# Reading a nanobody interface on a Chlamydomonas cupin

The surface this nanobody covers is made mostly of loops, with short stretches of strand and helix, and it mixes aromatic, aliphatic and charged side chains. It belongs to a Chlamydomonas protein containing a cupin 2 conserved barrel domain, and the sequence shown may be just one domain.

Target sequence: MDMSSVAEGEATAYRDGRGAIYKFKLGEGVFVNMYFTKAGYRRSGDLHDCNQYDVVLQGRTRLRMLDPHTGSEVVQEYGANDFIVIPARTPHMFEFLEDNYLLEWWDDTFKAWYYKPYRSMIEAGLPLADTEGRDLSLLARPAA

Starting nanobody: EVQLVESGGGLVQAGGSLRLSCVASGIDISDDFMAWYRQPPGNERDWVATIYDDLIDYADSVKGRFTVSRDNAKNTLYLQMNSLEPEDTATYYCWDLDAKIWGQGTLVTVSS

Residues are numbered sequentially along each chain, not by an antibody scheme. All structures here are computed, and each substitution's effect is inferred from how a model rates the interface, with nothing measured. Each round changes one nanobody residue in the best design so far and is compared with that design.

## Round 1

What happens in CDR3, the third binding loop, on changing lysine 100 to serine? Predicted affinity decreases sharply. Lys100 lies against the target's Gly71 and Ser137 and hydrogen bonds to the Ser137 backbone. Serine only grazes them, which suggests that it lacks the necessary reach. Lysine stays.

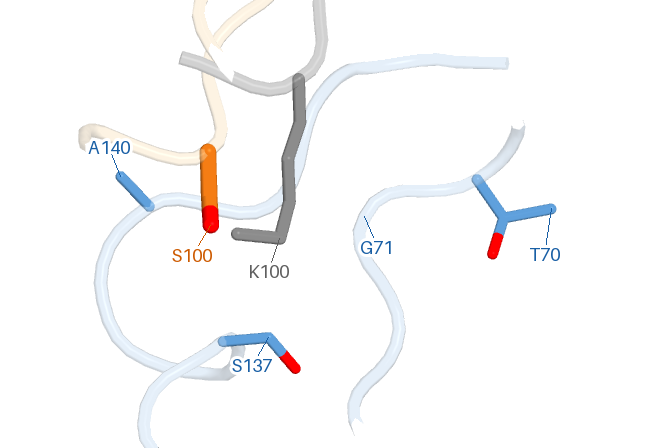
Lysine 100 to serine near target Gly71 and Ser137, with the old side chain gray, the new one orange and target residues blue. Here and below, any dashes link polar atoms that lie close in one sampled model; the text goes by what most predictions agree on, which may be fewer bonds.

## Round 2

How does leucine 55 to asparagine fare in CDR2? The variant is far less likely to bind, by the model. Leu55 rests against the target's Trp113, and with asparagine the model cannot place the nanobody reliably. A polar amide is probably a poor substitute for hydrocarbon beside that ring, so leucine remains.

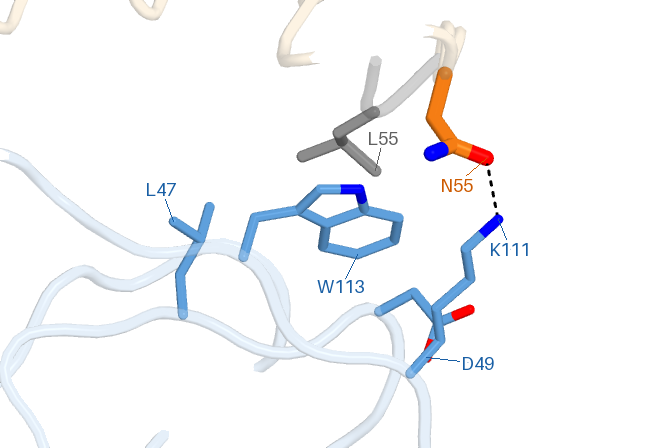
Leucine 55 to asparagine, with target Leu47, Asp49 and Trp113.

## Round 3

What about aspartate 31 to histidine, in CDR1? This is predicted to boost binding, and His31 is carried forward. Asp31 forms a salt bridge with the target's Lys116, whereas histidine makes no lasting contact. Elsewhere, the nanobody's Asp98 trades packing on target Tyr115 for Ala140, and its Tyr52 loses a hydrogen bond to the Tyr114 backbone. These contacts do not explain the gain, but the salt bridge appears dispensable.

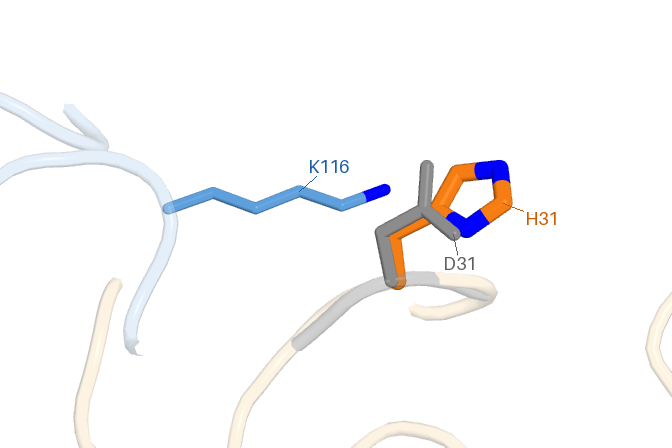
Aspartate 31 to histidine beside target Lys116.

## Round 4

What follows from tyrosine 52 to tryptophan in CDR2? We expect a much weaker binder. Tyr52 sits against the target's Leu47 and Tyr115 and hydrogen bonds to the Lys116 backbone. The variant has no dependable modelled position. Tryptophan is aromatic too, but its different shape and missing hydroxyl may not suit this spot. Tyrosine is kept.

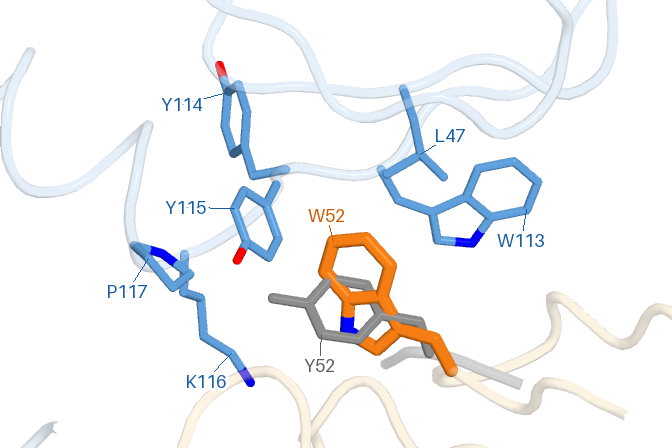
Tyrosine 52 to tryptophan among target Leu47, Tyr114, Tyr115 and Lys116.

## Round 5

Back in CDR1, what does aspartate 32 to glutamine do? The predicted effect is negative. Asp32 pairs with the target's Arg141, while neutral glutamine finds no steady partner. Losing that charge pair is the likely cost, so Asp32 stays. Compare round 3: salt bridges from neighboring residues need not be equally valuable.

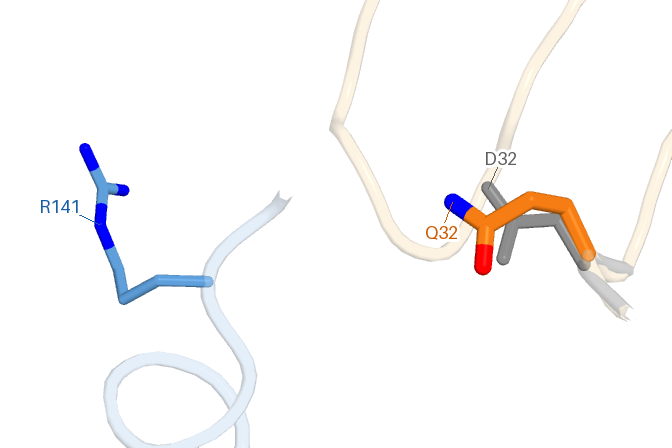
Aspartate 32 to glutamine beside target Arg141.

## Round 6

One residue along, how does the model judge phenylalanine 33 to tyrosine? Predicted affinity increases, and Tyr33 joins the best design so far. Phenylalanine touches the target's Leu47 and Pro91. Tyrosine keeps both, adds Pro68 and Arg89, and hydrogen bonds to the Arg89 backbone. The nanobody's Tyr52 also regains its bond to target Tyr114. The added hydroxyl plausibly supplies a polar anchor while the ring preserves the packing.

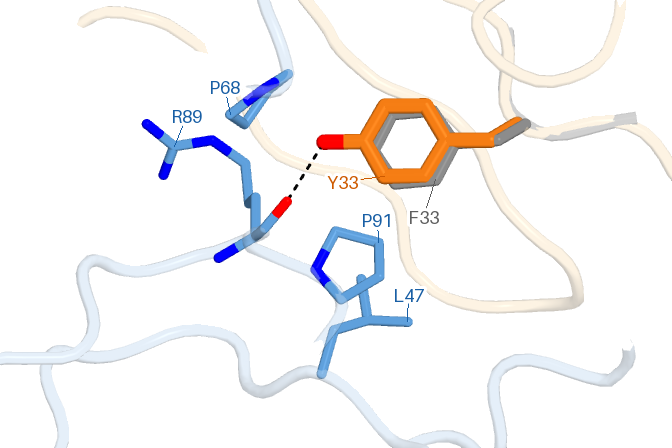
Phenylalanine 33 to tyrosine, with target Leu47, Pro68, Arg89 and Pro91.

## Round 7

What comes of aspartate 54 to isoleucine in CDR2? It is predicted to diminish binding greatly. Asp54 hydrogen bonds to the target's Trp113, and with isoleucine no convincing complex emerges. Tryptophan is largely hydrophobic, but its ring NH is a donor that an isoleucine side chain cannot satisfy, which may explain the loss. Aspartate remains.

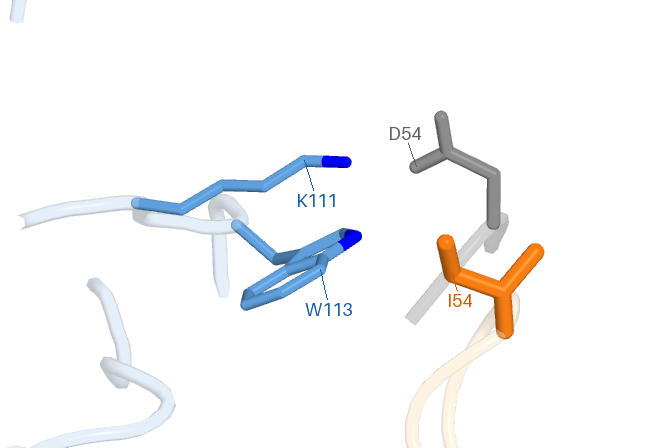
Aspartate 54 to isoleucine near target Lys111 and Trp113.

## Round 8

Returning to CDR3, what would lysine 100 to glutamate do? By the model, binding becomes much less likely. Lysine's contacts with target Gly71 and Ser137 give way to an uncertain placement of the whole nanobody. Glutamate, like serine, is shorter than lysine and cannot donate a hydrogen bond from so far out, so reach and the amino group may both matter. Lys100 is retained.

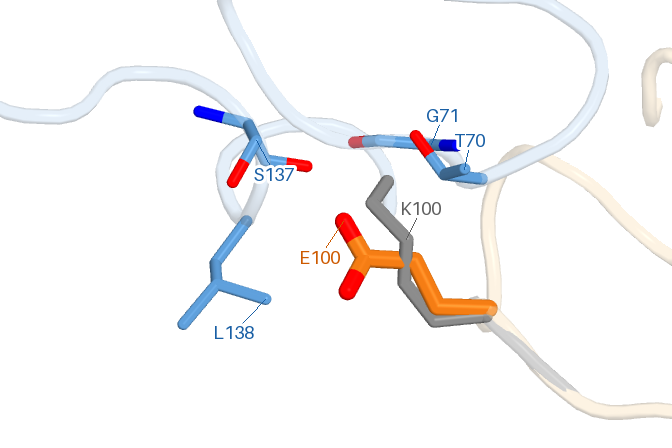
Lysine 100 to glutamate, laid onto the earlier design's pose, near target Gly71 and Ser137.

## Round 9

How does the model treat leucine 55 to isoleucine? The predicted effect is strongly negative, and leucine stays. Isoleucine still touches the target's Trp113 and even adds Leu47. However, the nanobody's Tyr33 and Thr50 lose their packing on target Arg89, and its Tyr52 loses Trp113. Branching closer to the backbone may unsettle the neighbors, so hydrophobicity alone seems insufficient.

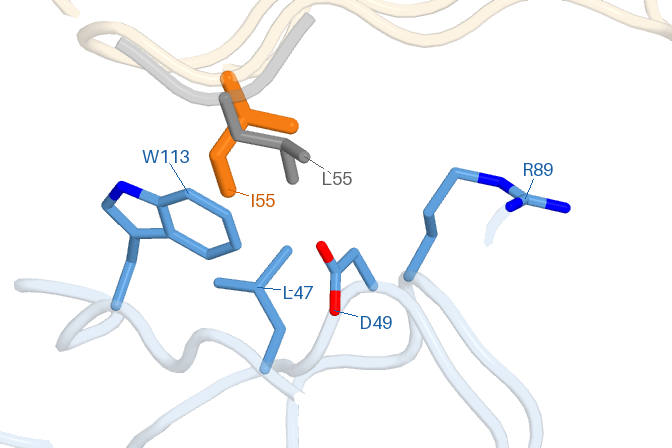
Leucine 55 to isoleucine, with target Leu47, Asp49, Arg89 and Trp113.

## Round 10

Further along CDR2, what is the effect of aspartate 57 to threonine? The variant is expected to be a stronger binder, and Thr57 is adopted. Aspartate both packs and forms a salt bridge with the target's Arg89, while threonine keeps only the packing. The nanobody's Leu55 gains target Asp49, though a few neighboring contacts fade. Removing a negative charge near Asp49 may help, but the contacts do not settle the cause.

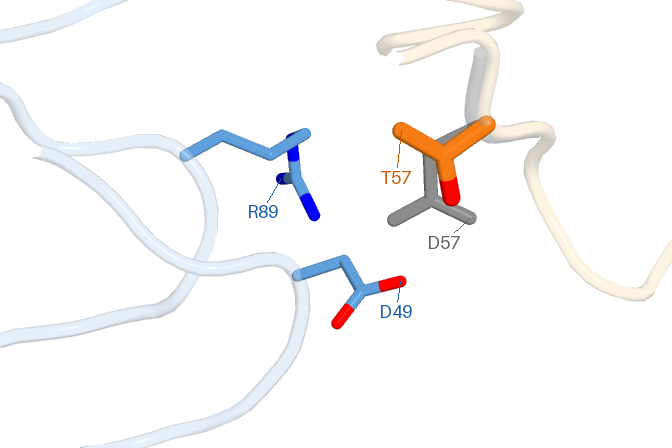
Aspartate 57 to threonine near target Asp49 and Arg89.

## Round 11

What does leucine 97 to lysine bring to CDR3? Predicted affinity falls steeply. Leu97 nestles against the target's Pro68 and Gly71, and the lysine variant cannot be positioned with confidence. Neither target residue offers a countercharge, so a nonpolar side chain probably suits them better. Leucine is kept.

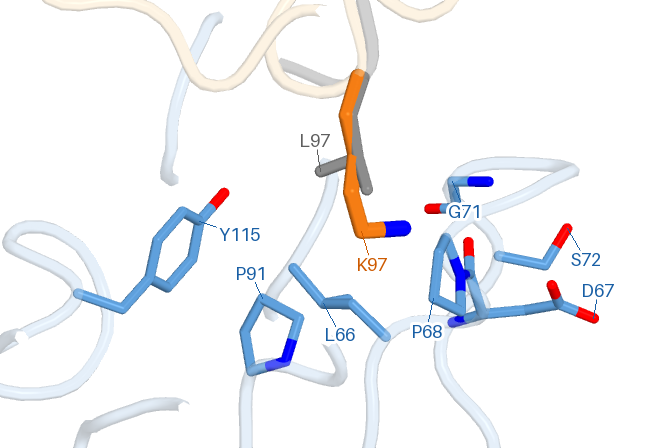
Leucine 97 to lysine, laid onto the earlier design's pose, near target Pro68 and Gly71.

## Round 12

With Thr57 now in place, how does leucine 55 to isoleucine fare? It is again predicted to diminish binding heavily. Leu55 now touches the target's Leu47, Asp49 and Trp113, but isoleucine holds only Trp113. The nanobody also loses the bond from Asp54 to Trp113 and the packing of Thr57 on Arg89. In both backgrounds, leucine's shape appears to support its neighbors, and it stays.

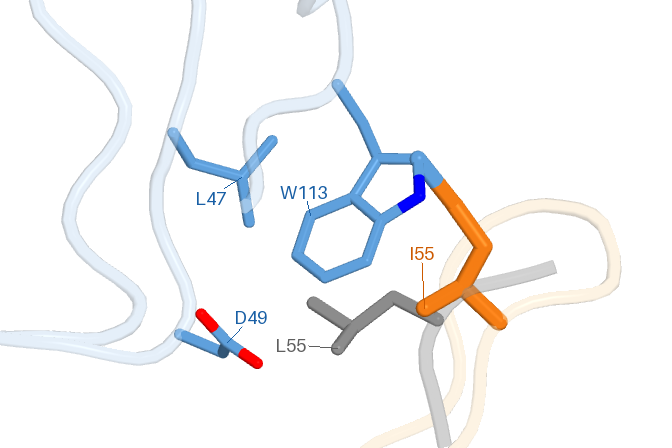
Leucine 55 to isoleucine, with target Leu47, Asp49 and Trp113.

## Round 13

What about threonine 50 to serine, also in CDR2? This design is less likely to bind, by the model, so Thr50 remains. Both side chains merely brush the target's Arg89, leaving the result unexplained by contacts. Threonine's methyl group might help shape the nanobody itself.

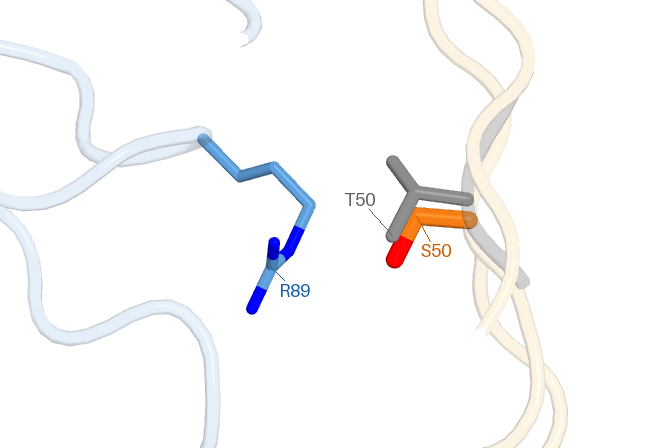
Threonine 50 to serine beside target Arg89.

## Round 14

In CDR3, what follows from tryptophan 95 to asparagine? A far weaker binder is expected. Trp95 covers the target's His69 and Thr70 and hydrogen bonds to the Pro68 backbone. Asparagine only skims Gly71, and the nanobody's Lys100 loses its hold on target Gly71 and Ser137. The broad ring seems to brace this part of the interface, and it is retained.

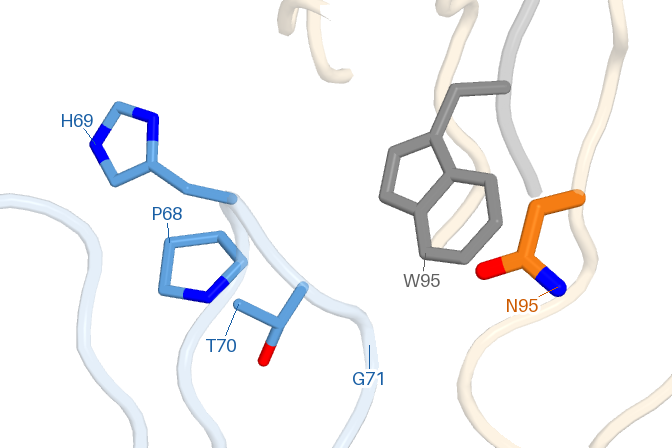
Tryptophan 95 to asparagine, with target Pro68, His69, Thr70 and Gly71.

## Round 15

How does tyrosine 52 to glycine turn out? Predicted affinity decreases greatly, and tyrosine stays. Tyr52 lies on the target's Leu47 and Tyr115 and bonds to the backbones of Tyr114 and Lys116. Glycine has no side chain to do this, and the model finds no trustworthy arrangement. Taken with tryptophan, this points to a specific fit for tyrosine's ring and hydroxyl.

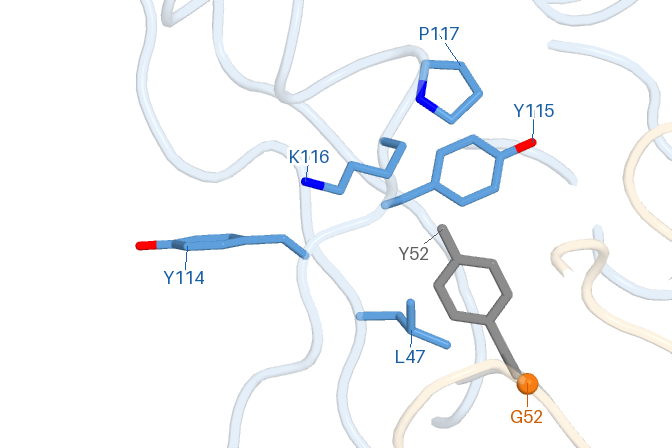
Tyrosine 52 to glycine, laid onto the earlier design's pose, near target Leu47, Tyr114, Tyr115 and Lys116.

## Round 16

What happens with threonine 57 to arginine? The predicted effect is large and negative. Arginine gives up threonine's contact with target Arg89 and forms a salt bridge with Asp49. Meanwhile, the nanobody's Leu55 loses target Leu47 and Asp49, and its Tyr33 loses Pro91. A long, positive side chain may disrupt more than its charge pair repays. Thr57 remains, having outperformed both charges tried.

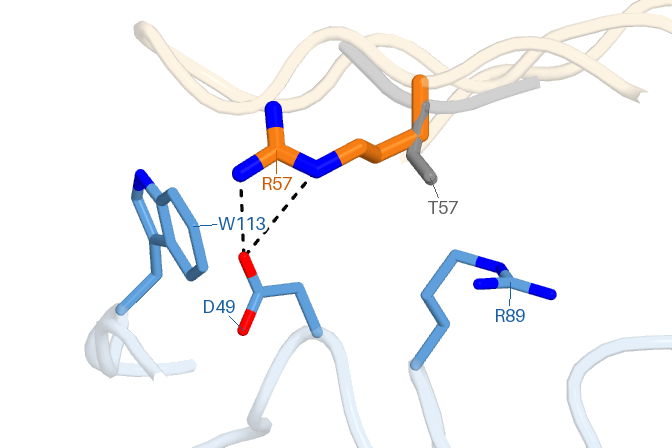
Threonine 57 to arginine, with target Asp49, Arg89 and Trp113.

## Round 17

What does the model make of leucine 55 to alanine? It rates binding as far less likely. Alanine keeps the target's Trp113 but misses Leu47 and Asp49, and the nanobody's Asp54 and Thr57 lose the same contacts as in round 12. Alongside asparagine and isoleucine, this suggests that leucine's size, shape and nonpolar character all count. Leucine stays.

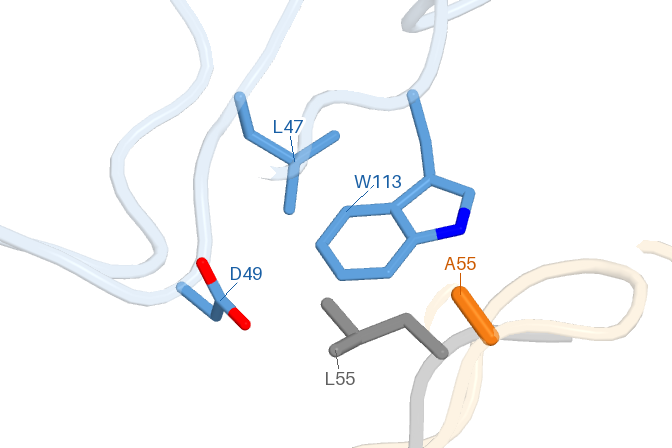
Leucine 55 to alanine, with target Leu47, Asp49 and Trp113.

## Round 18

What does aspartate 98 to isoleucine do in CDR3? It is predicted to diminish binding substantially. Asp98 both touches and hydrogen bonds to the target's Tyr115, while isoleucine keeps only the touch. As at position 54, an aromatic target residue seems to need a polar partner. Aspartate is kept.

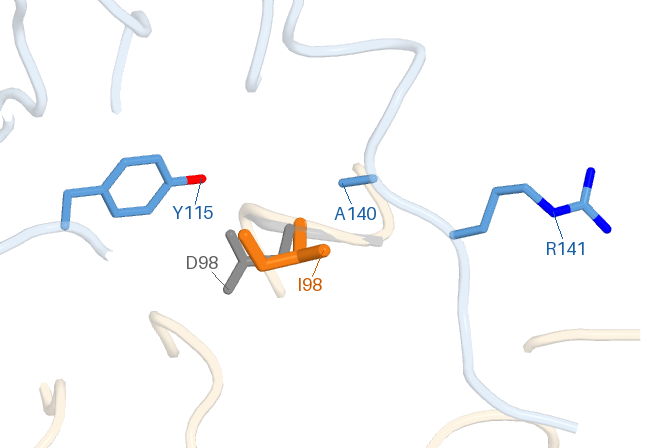
Aspartate 98 to isoleucine, with target Tyr115, Ala140 and Arg141.

## What this target wants

The best design overall comes from round 10 and combines aspartate 31 to histidine, phenylalanine 33 to tyrosine and aspartate 57 to threonine. It is expected to be a much stronger binder than the start, and its interface is modelled with confidence.

Final nanobody: EVQLVESGGGLVQAGGSLRLSCVASGIDISHDYMAWYRQPPGNERDWVATIYDDLITYADSVKGRFTVSRDNAKNTLYLQMNSLEPEDTATYYCWDLDAKIWGQGTLVTVSS

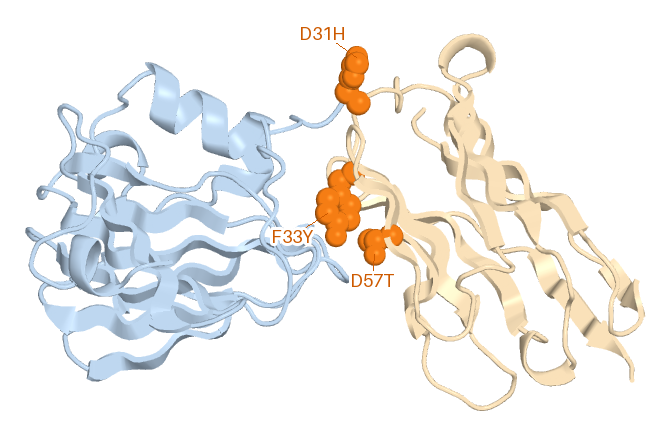
The whole final complex, with the target pale blue, the nanobody pale orange and the side chains that differ from the start as orange spheres.

The predictions favor aromatic side chains that both pack and hydrogen bond to the target's backbone: Tyr33 at target Arg89, Tyr52 at Tyr114 and Lys116, and Trp95 at Pro68. They favor leucine at binder position 55, against target Leu47, Asp49 and Trp113, and at 97, against Pro68 and Gly71. Nanobody framework residues also touch target His69 and Arg89, but none was varied.

Among polar positions, the model prefers aspartate at 32, 54 and 98, facing target Arg141, Trp113 and Tyr115 respectively, and a long lysine at 100 reaching Ser137. It also prefers histidine at 31 and threonine at 50 and 57.

The predictions argue against shrinking the aromatic anchors, enlarging Tyr52, reshaping Leu55, putting lysine at 97, or trading hydrogen-bonding aspartates for hydrocarbon. They also warn against prizing salt bridges for their own sake: the one at position 32 appears useful, but positions 31 and 57 fare better without theirs.